Q: The target is a DUF3077 domain-containing protein from Pseudomonas: MKKTYSDQPEKLKPTAEKTFCNCESSHPPLFAIRPGIDAADALVHACLLARGLNQIATDYAQHHAPERSRDIVWSMQHSAESLSAILEGLLDGQEA

The starting minibinder is: GELQERLRRIAIGFMKGAIKIIKEIRKVQKVASREKLRLAALTAVSGVEGAILIIEYLLQPEAMPEEELFRRLRRIRRRIRELERRARKVN

Modelled complex:
Amino acid sequence: MKKTYSDQPEKLKPTAEKTFCNCESSHPPLFAIRPGIDAADALVHACLLARGLNQIATDYAQHHAPERSRDIVWSMQHSAESLSAILEGLLDGQEA
Amino acid sequence: GELQERLRRIAIGFMKGAIKIIKEIRKVQKVASREKLRLAALTAVSGVEGAILIIEYLLQPEAMPEEELFRRLRRIRRRIRELERRARKVN
């Protein structure tokens, strides 16, 4: 079975809301994926976050991170949680 | 439908693994050896690569046969397991 990208009869549903930012319960989550974001747009953004995170983590591995560590590692965590939330929002949106 | 949902769950799994590793790096960064931190970072990179591969496939499935996608995903999983094994042997 051959598929073409824009000719798929089935279309992914938009995102559902998905909160993120695990601050160990010190406050409510500061961030959420907005509901209703088009799936293709969300996936493009997820790809950009993933590529950026991959570059940052690779650089961290190459440069013996202790000297540049705390803020960069926090940034990596936030990017990864944001990306995971996009994917979960899309999965949850399909179930609505 | 079902394949896309399965792939999203797999990508989420890769990302949750990467998040766990990044959180661990944050916790042990000042006391762990440079080699342990390097291996952990490379493990996170490999997990992110798995998620990237899936996301790119979901955006343009015709660019890669499904068999090739899963072959590459299996290779990434083997790499992750190898890196984790090596990291456990380092202080």
């Amino acid at each position: 079975m051959k598929k073409t990208y824009s000719d798929q009869p089935e279309k992914l549903k938009p995102t559902a809301e998905k909160t993120f930012c695990n601050c160990e319960s010190s406050h409510p989550p500061l961030f959420a994926i907005r509901p209703g974001i088009d799936a293709a747009d969300a996936l493009v953004h997820a790809c950009l976050l993933a590529r950026g995170l991959n570059q940052i983590a690779t650089d961290y591995a190459q440069h013996h991170a202790p000297e540049r560590s705390r803020d960069i590692v926090w940034s990596m965590q936030h990017s990864a949680e944001s990306l995971s939330a996009i994917l979960e929002g899309l999965l949850d949106g399909q179930e609505a | 439908g079902e394949l896309q949902e399965r792939l999203r769950r797999i990508a989420i799994g890769f990302m949750k693994g990467a998040i766990k590793i990044i959180k661990e790096i944050r916790k042990v960064q000042k006391v762990a050896s440079r080699e342990k931190l390097r291996l952990a970072a490379l493990t996170a990179v490999s997990g992110v690569e798995g998620a990237i591969l899936i996301i790119e496939y979901l955006l343009q499935p015709e660019a890669m046969p499904e068999e090739e996608l899963f072959r590459r995903l299996r290779r990434i999983r083997r790499r992750i397991r190898e890196l984790e094994r090596r990291a456990r042997k380092v202080n």

A: Every structure and outcome here is a computed prediction, with no binding measurements behind it.

Q: What does I12K/L59H in the binder do to the strength of the complex?

A: It is predicted to weaken it. The binder's Ile12 rests against target Leu87, Glu88 and Leu91, and its Leu59 against target Leu43 and Val44. Polar side chains probably suit these largely hydrophobic patches poorly, but the design has no reliable pose to show this. The start remains the incumbent.

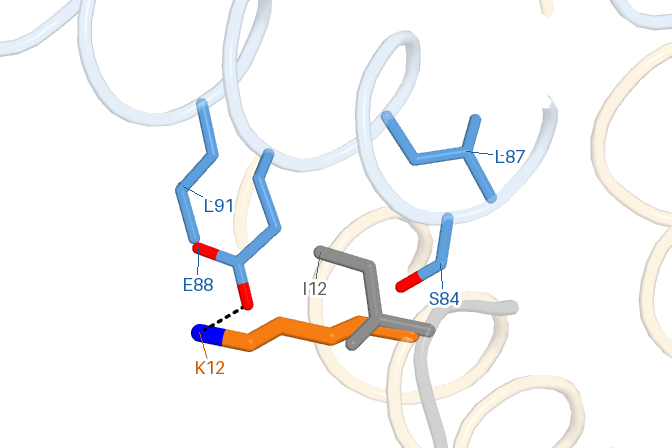
I12K beside target Ser84, Leu87, Glu88 and Leu91, with the old side chain gray, the new one orange and target residues blue. Dashes in these pictures mark polar contacts in a single prediction; some don't hold up in repeat predictions, and the text doesn't count them.

Q: Does L37F/V45L push the affinity up or down?

A: Down, by prediction. The binder's Leu37 only grazes target Tyr60, while its Val45 sits against target Ala57 and Thr58. Both mutations add bulk, which may crowd the second helix, though the design cannot be placed with confidence.

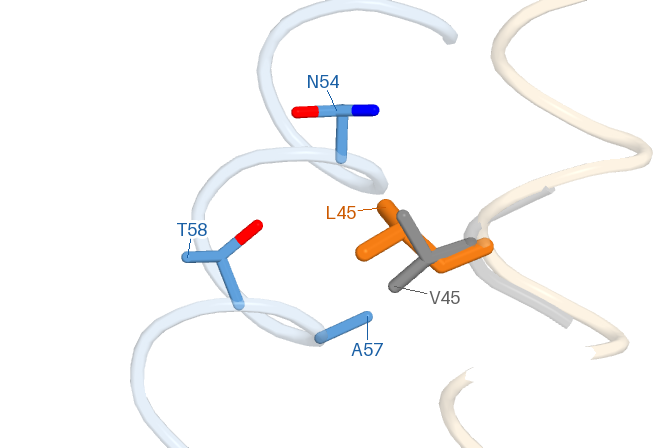
V45L near target Asn54, Ala57 and Thr58.

Q: Could A11F/K23H/R34L give the binder a tighter hold?

A: No, the expected hold is looser. In the incumbent, Ala11 brushes target Leu87, Lys23 touches target Gln77 and forms a salt bridge with Glu81, and Arg34 lies against target His64. A mostly neutral histidine would struggle to keep that bridge, but the new pose is uncertain and any of the three could be responsible.

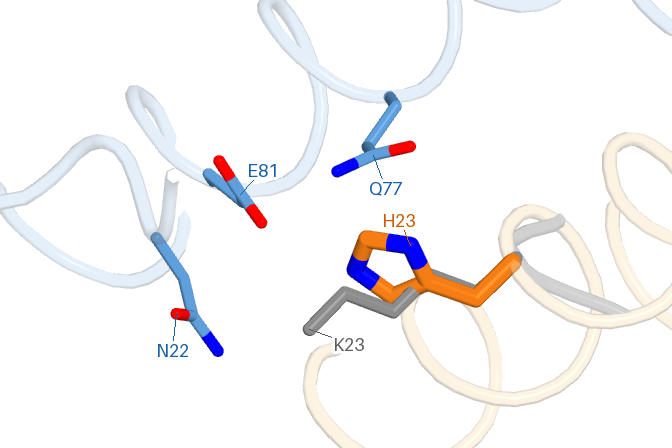
K23H laid onto the incumbent's pose, with target Asn22, Gln77 and Glu81.

Q: Is A41M/V45T/E49N predicted to bind more strongly?

A: No, it appears to bind more weakly, with no dependable pose. Binder Ala41 nestles against target Tyr60 and Ala61, where methionine may not fit. Threonine would bring a hydroxyl into Val45's contact with target Ala57 and Thr58. Binder Glu49 hardly reaches target Asn54 to begin with.

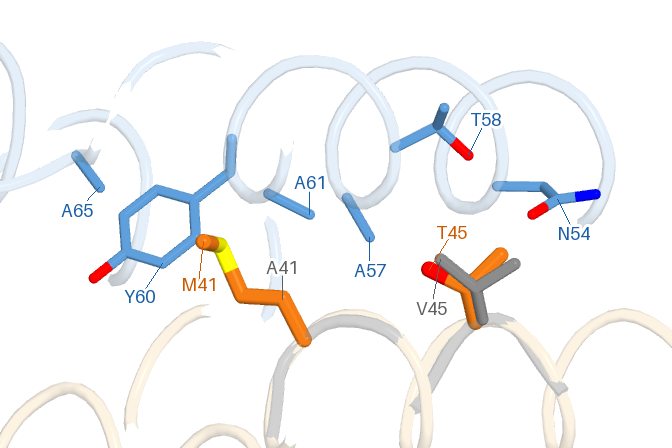
A41M/V45T overlaid on the incumbent's pose, near target Ala57, Thr58, Tyr60 and Ala61.

Q: What does I22L/K30E do to the complex?

A: It strengthens it in the prediction, and this design becomes the incumbent. Binder Leu22 packs against target Met76 and Gln77, as isoleucine does. In the binder's loop, Lys30 has no steady partner, whereas Glu30 forms a salt bridge with target Arg70. That pairing may outweigh the loss of binder Lys23's bridge to target Glu81, although neither mutation is tested alone.

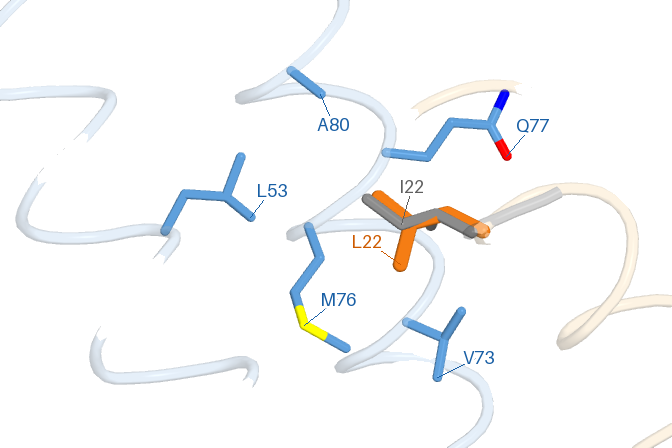
I22L among target Leu53, Val73, Met76, Gln77 and Ala80.

Q: Which way does E5K/V48I move the affinity?

A: Up, as modelled, so both mutations are carried forward. Binder Lys5 keeps glutamate's contact with target Leu91 and also reaches Gln94. Binder Ile48 stays on target Leu53 and Asn54 but loses valine's contact with Ala50. A slightly larger hydrophobic group may fill this spot better, though the contacts do not settle the cause.

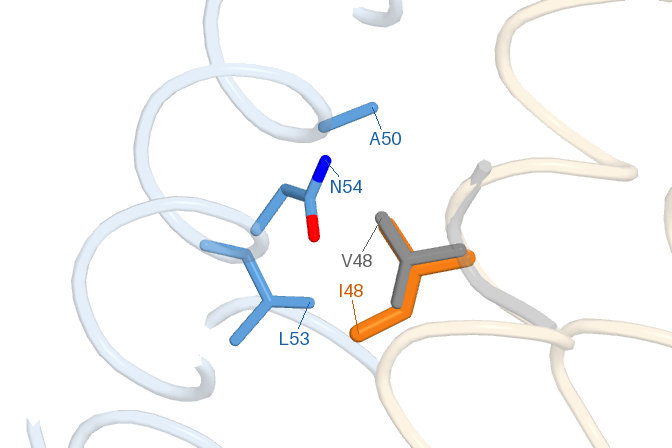
V48I beside target Ala50, Leu53 and Asn54.

Q: Could E2Q/R9E/I55V tighten the hold?

A: No, the computed hold is looser. Binder position 2 has no steady contact either way. Glu9 still touches target Leu91 but loses arginine's salt bridge to target Glu95, which it may repel. The shorter Val55 keeps target Leu43, Ala46 and Cys47 but no longer reaches Leu87. Binder Lys5 also lets go of target Gln94, and binder Ile52 of target Arg51.

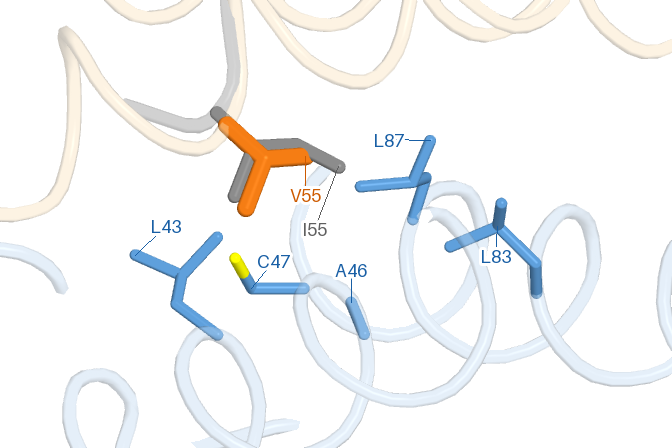
I55V with target Leu43, Ala46, Cys47, Leu83 and Leu87.

Q: Is R26M/A41L predicted to bind more strongly?

A: No, it appears to bind far more weakly. The incumbent's Arg26 lies across target Val73 and Trp74 and hydrogen-bonds to Gln77, a bond methionine is unlikely to replace. Leucine at binder position 41 may be too large beside target Tyr60 and Ala61. Both ideas are inferences, since no trustworthy pose emerges.

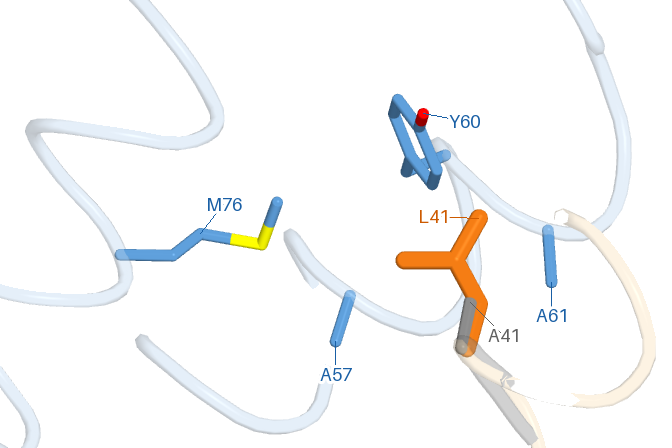
A41L laid onto the incumbent's pose, with target Ala57, Tyr60, Ala61 and Met76.

Q: How does I12V/I55Y/L59F affect the strength of the complex?

A: It greatly weakens the modelled complex, and the binder shifts. Its Val12 only skims target Glu88, losing isoleucine's contact with Leu87. Its Tyr55 leaves target Leu43, Ala46 and Cys47 to lie on Leu87, Glu88 and Leu91, hydrogen-bonding to Glu88. Its Phe59 keeps target Leu43 but trades Val44 for Leu12, Leu90 and Leu91. The tyrosine may not fit isoleucine's site, and new salt bridges from binder Arg8 do not rescue the design.

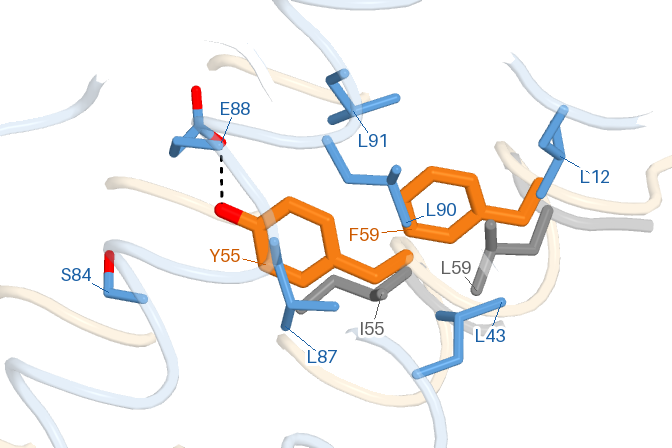
I55Y/L59F with the old binder laid onto the new pose, near target Leu12, Leu43, Leu87, Glu88, Leu90 and Leu91.

Q: Does A41I/V45T raise or lower the affinity?

A: It lowers the predicted affinity sharply and leaves the pose unresolved. Binder Ala41 and Val45 normally cover target Ala57, Thr58, Tyr60 and Ala61. Methionine, leucine and isoleucine at position 41 all appear in losing designs, which suggests limited room, although each comes with other mutations.

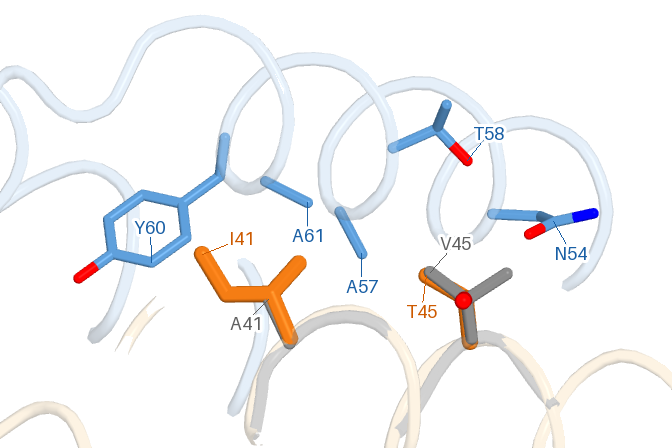
A41I/V45T overlaid on the incumbent's pose, near target Ala57, Thr58, Tyr60 and Ala61.

Q: Could R26M/I55M give a tighter hold?

A: No, a looser one is expected. Binder Met26 still lies on target Val73 and Trp74 but lacks arginine's hydrogen bond to Gln77. Met55 meets the same target residues as isoleucine, yet binder Leu58 loses target Leu43 and binder Lys5 loses target Leu91. The missing bond or methionine's greater flexibility could contribute.

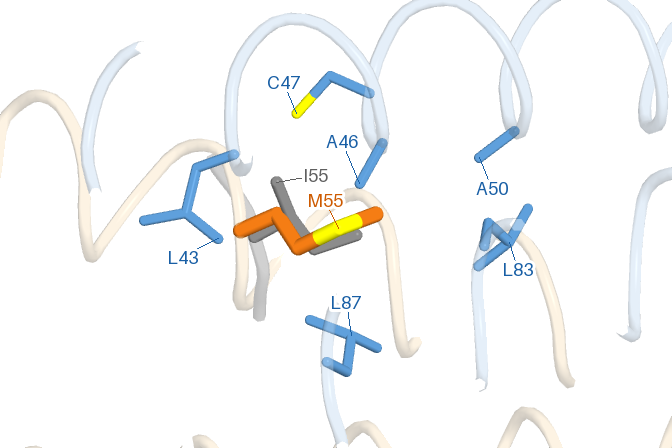
I55M among target Leu43, Ala46, Cys47 and Leu87.

Q: Is R38Y/I52Y predicted to bind more strongly?

A: No, it appears much weaker. Binder Tyr38 keeps target Ala61 and adds His64, while Tyr52 keeps target Ala50 and Arg51 and swaps Asn54 for Cys47. Binder Lys23 regains its salt bridge, but Ile55 loses target Leu43, and Lys5 and Arg8 lose target Gln94. The rings may disturb packing elsewhere, though the contacts do not clearly explain so large a drop.

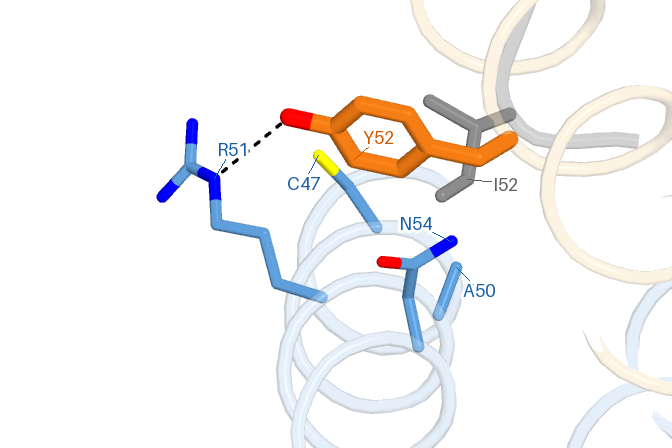
I52Y beside target Cys47, Ala50, Arg51 and Asn54.

Q: What does I25K/R34F do to binding strength?

A: It reduces it severely in the prediction, with no reliable placement. Lysine would put a charge where binder Ile25 meets the hydrophobic surfaces of target Tyr60 and Val73. Phenylalanine cannot reproduce binder Arg34's hydrogen bond to the backbone of target His64. Either change could be costly.

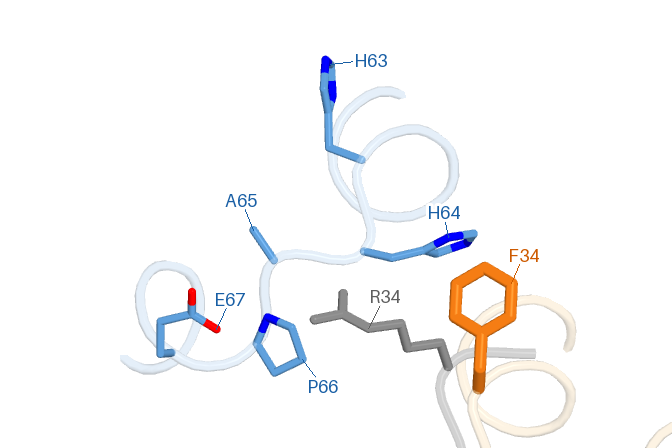
R34F laid onto the incumbent's pose, near target His63, His64, Ala65 and Pro66.

Q: Does R8L/I12M/I52T push the affinity up or down?

A: Up, by a large predicted margin, making this the incumbent. Binder Leu8 gives up arginine's contact with target Gln94 and its hydrogen bond to the Leu90 backbone, and packs against Leu90 and Leu91. Binder Met12 keeps target Leu87 and Glu88 and adds Leu91. Thr52 merely grazes target Ala50, where isoleucine covers Ala50, Arg51 and Asn54. Binder Gln4 also gains a hydrogen bond to the backbone of target Glu10. Better burial of the target's leucines is a plausible cause, but the three mutations share the credit.

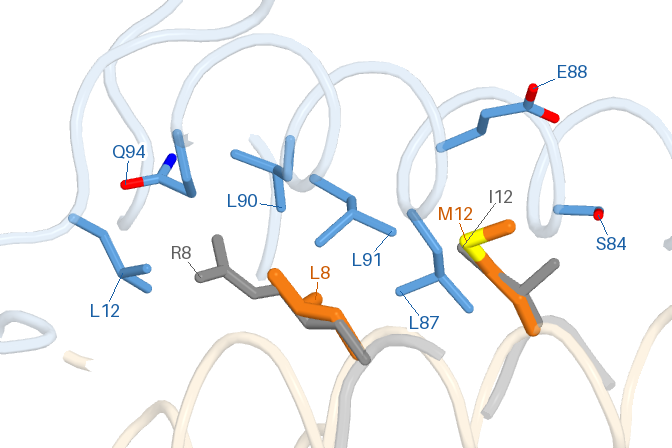
R8L/I12M with target Leu87, Glu88, Leu90, Leu91 and Gln94.

Q: Could R26K/Q29V tighten the binder's hold?

A: No, the modelled hold stays similar, so the incumbent stands. Binder Lys26 loses target Val73 but preserves the Trp74 contact and the hydrogen bond to Gln77. Val29 settles against target Arg70, where glutamine only brushes that residue and its surroundings. These small changes may offset each other.

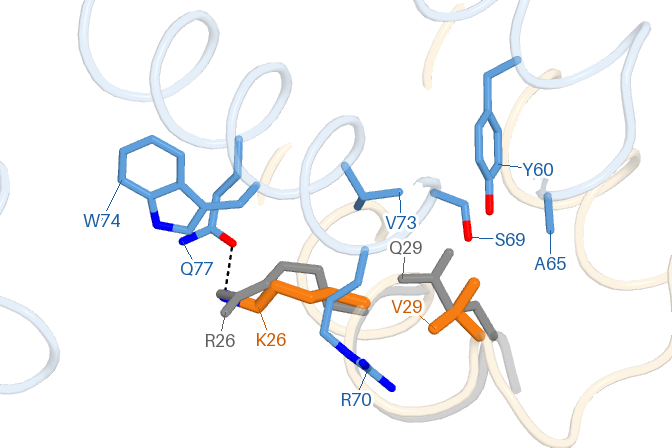
R26K/Q29V near target Arg70, Val73, Trp74 and Gln77.

Q: Is E56N/L59F predicted to bind more strongly?

A: No, it appears comparable and is not kept. Binder Asn56 loses glutamate's salt bridge with target Arg51 and scarcely reaches Cys47. Phe59 retains target Leu43 and Val44 and adds Ala40, while binder Leu8 gains target Leu87 and binder Pro61 gains target Pro9. The extra packing may compensate for the lost bridge.

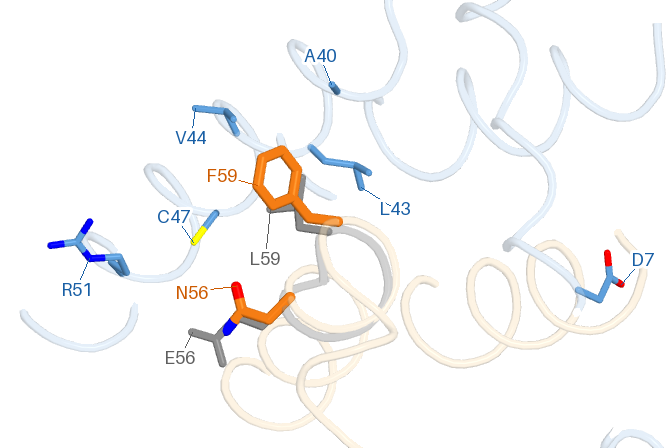
E56N/L59F beside target Ala40, Leu43, Val44, Cys47 and Arg51.

Q: Which design is best overall?

A: The one carrying E5K/R8L/I12M/I22L/K30E/V48I/I52T, which is predicted to bind far better than the start: GELQKRLLRIAMGFMKGAIKILKEIRKVQEVASREKLRLAALTAVSGIEGATLIIEYLLQPEAMPEEELFRRLRRIRRRIRELERRARKVN

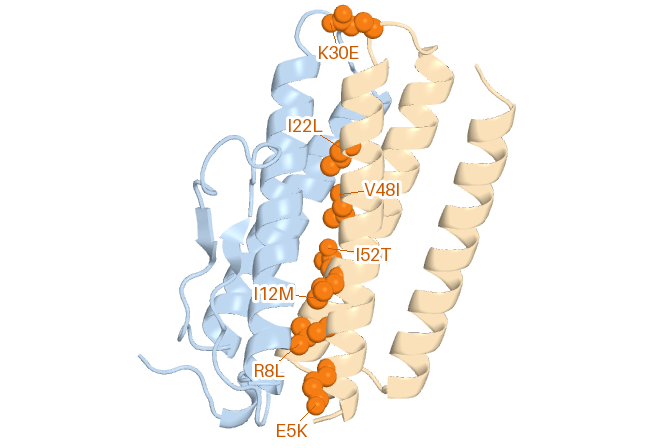
The whole final complex, with the target pale blue, the binder pale orange and side chains that differ from the start as orange spheres.

Q: What does this target want from a binder?

A: The predictions favor two helices with a hydrophobic face of mostly medium-sized side chains. On the first, Leu8 and Met12 cover target Leu87, Leu90 and Leu91, Met15 and Ile19 flank target Ala80, Leu22 meets target Met76, and Ile25 meets target Tyr60 and Val73. On the second, small Ala41 and Val45 fit against target Tyr60, Ala61 and Ala57, Ile48 sits on target Leu53, and Ile55 and Leu59 cover the patch around target Leu43.

They also favor complementary polar groups along that face: binder Arg9, Lys16, Glu30 and Glu56 pair with target Glu95, Glu88, Arg70 and Arg51, respectively, and arginine or lysine at 26 hydrogen-bonds to target Gln77.

Because the mutations come in groups, the cautions are tentative. The predictions lean against lysine at binder positions 12 and 25, a negative charge at 9, methionine at 26, extra bulk at 41, replacing Val45 or Ile55, and tyrosine at 52, where a small threonine is accommodated.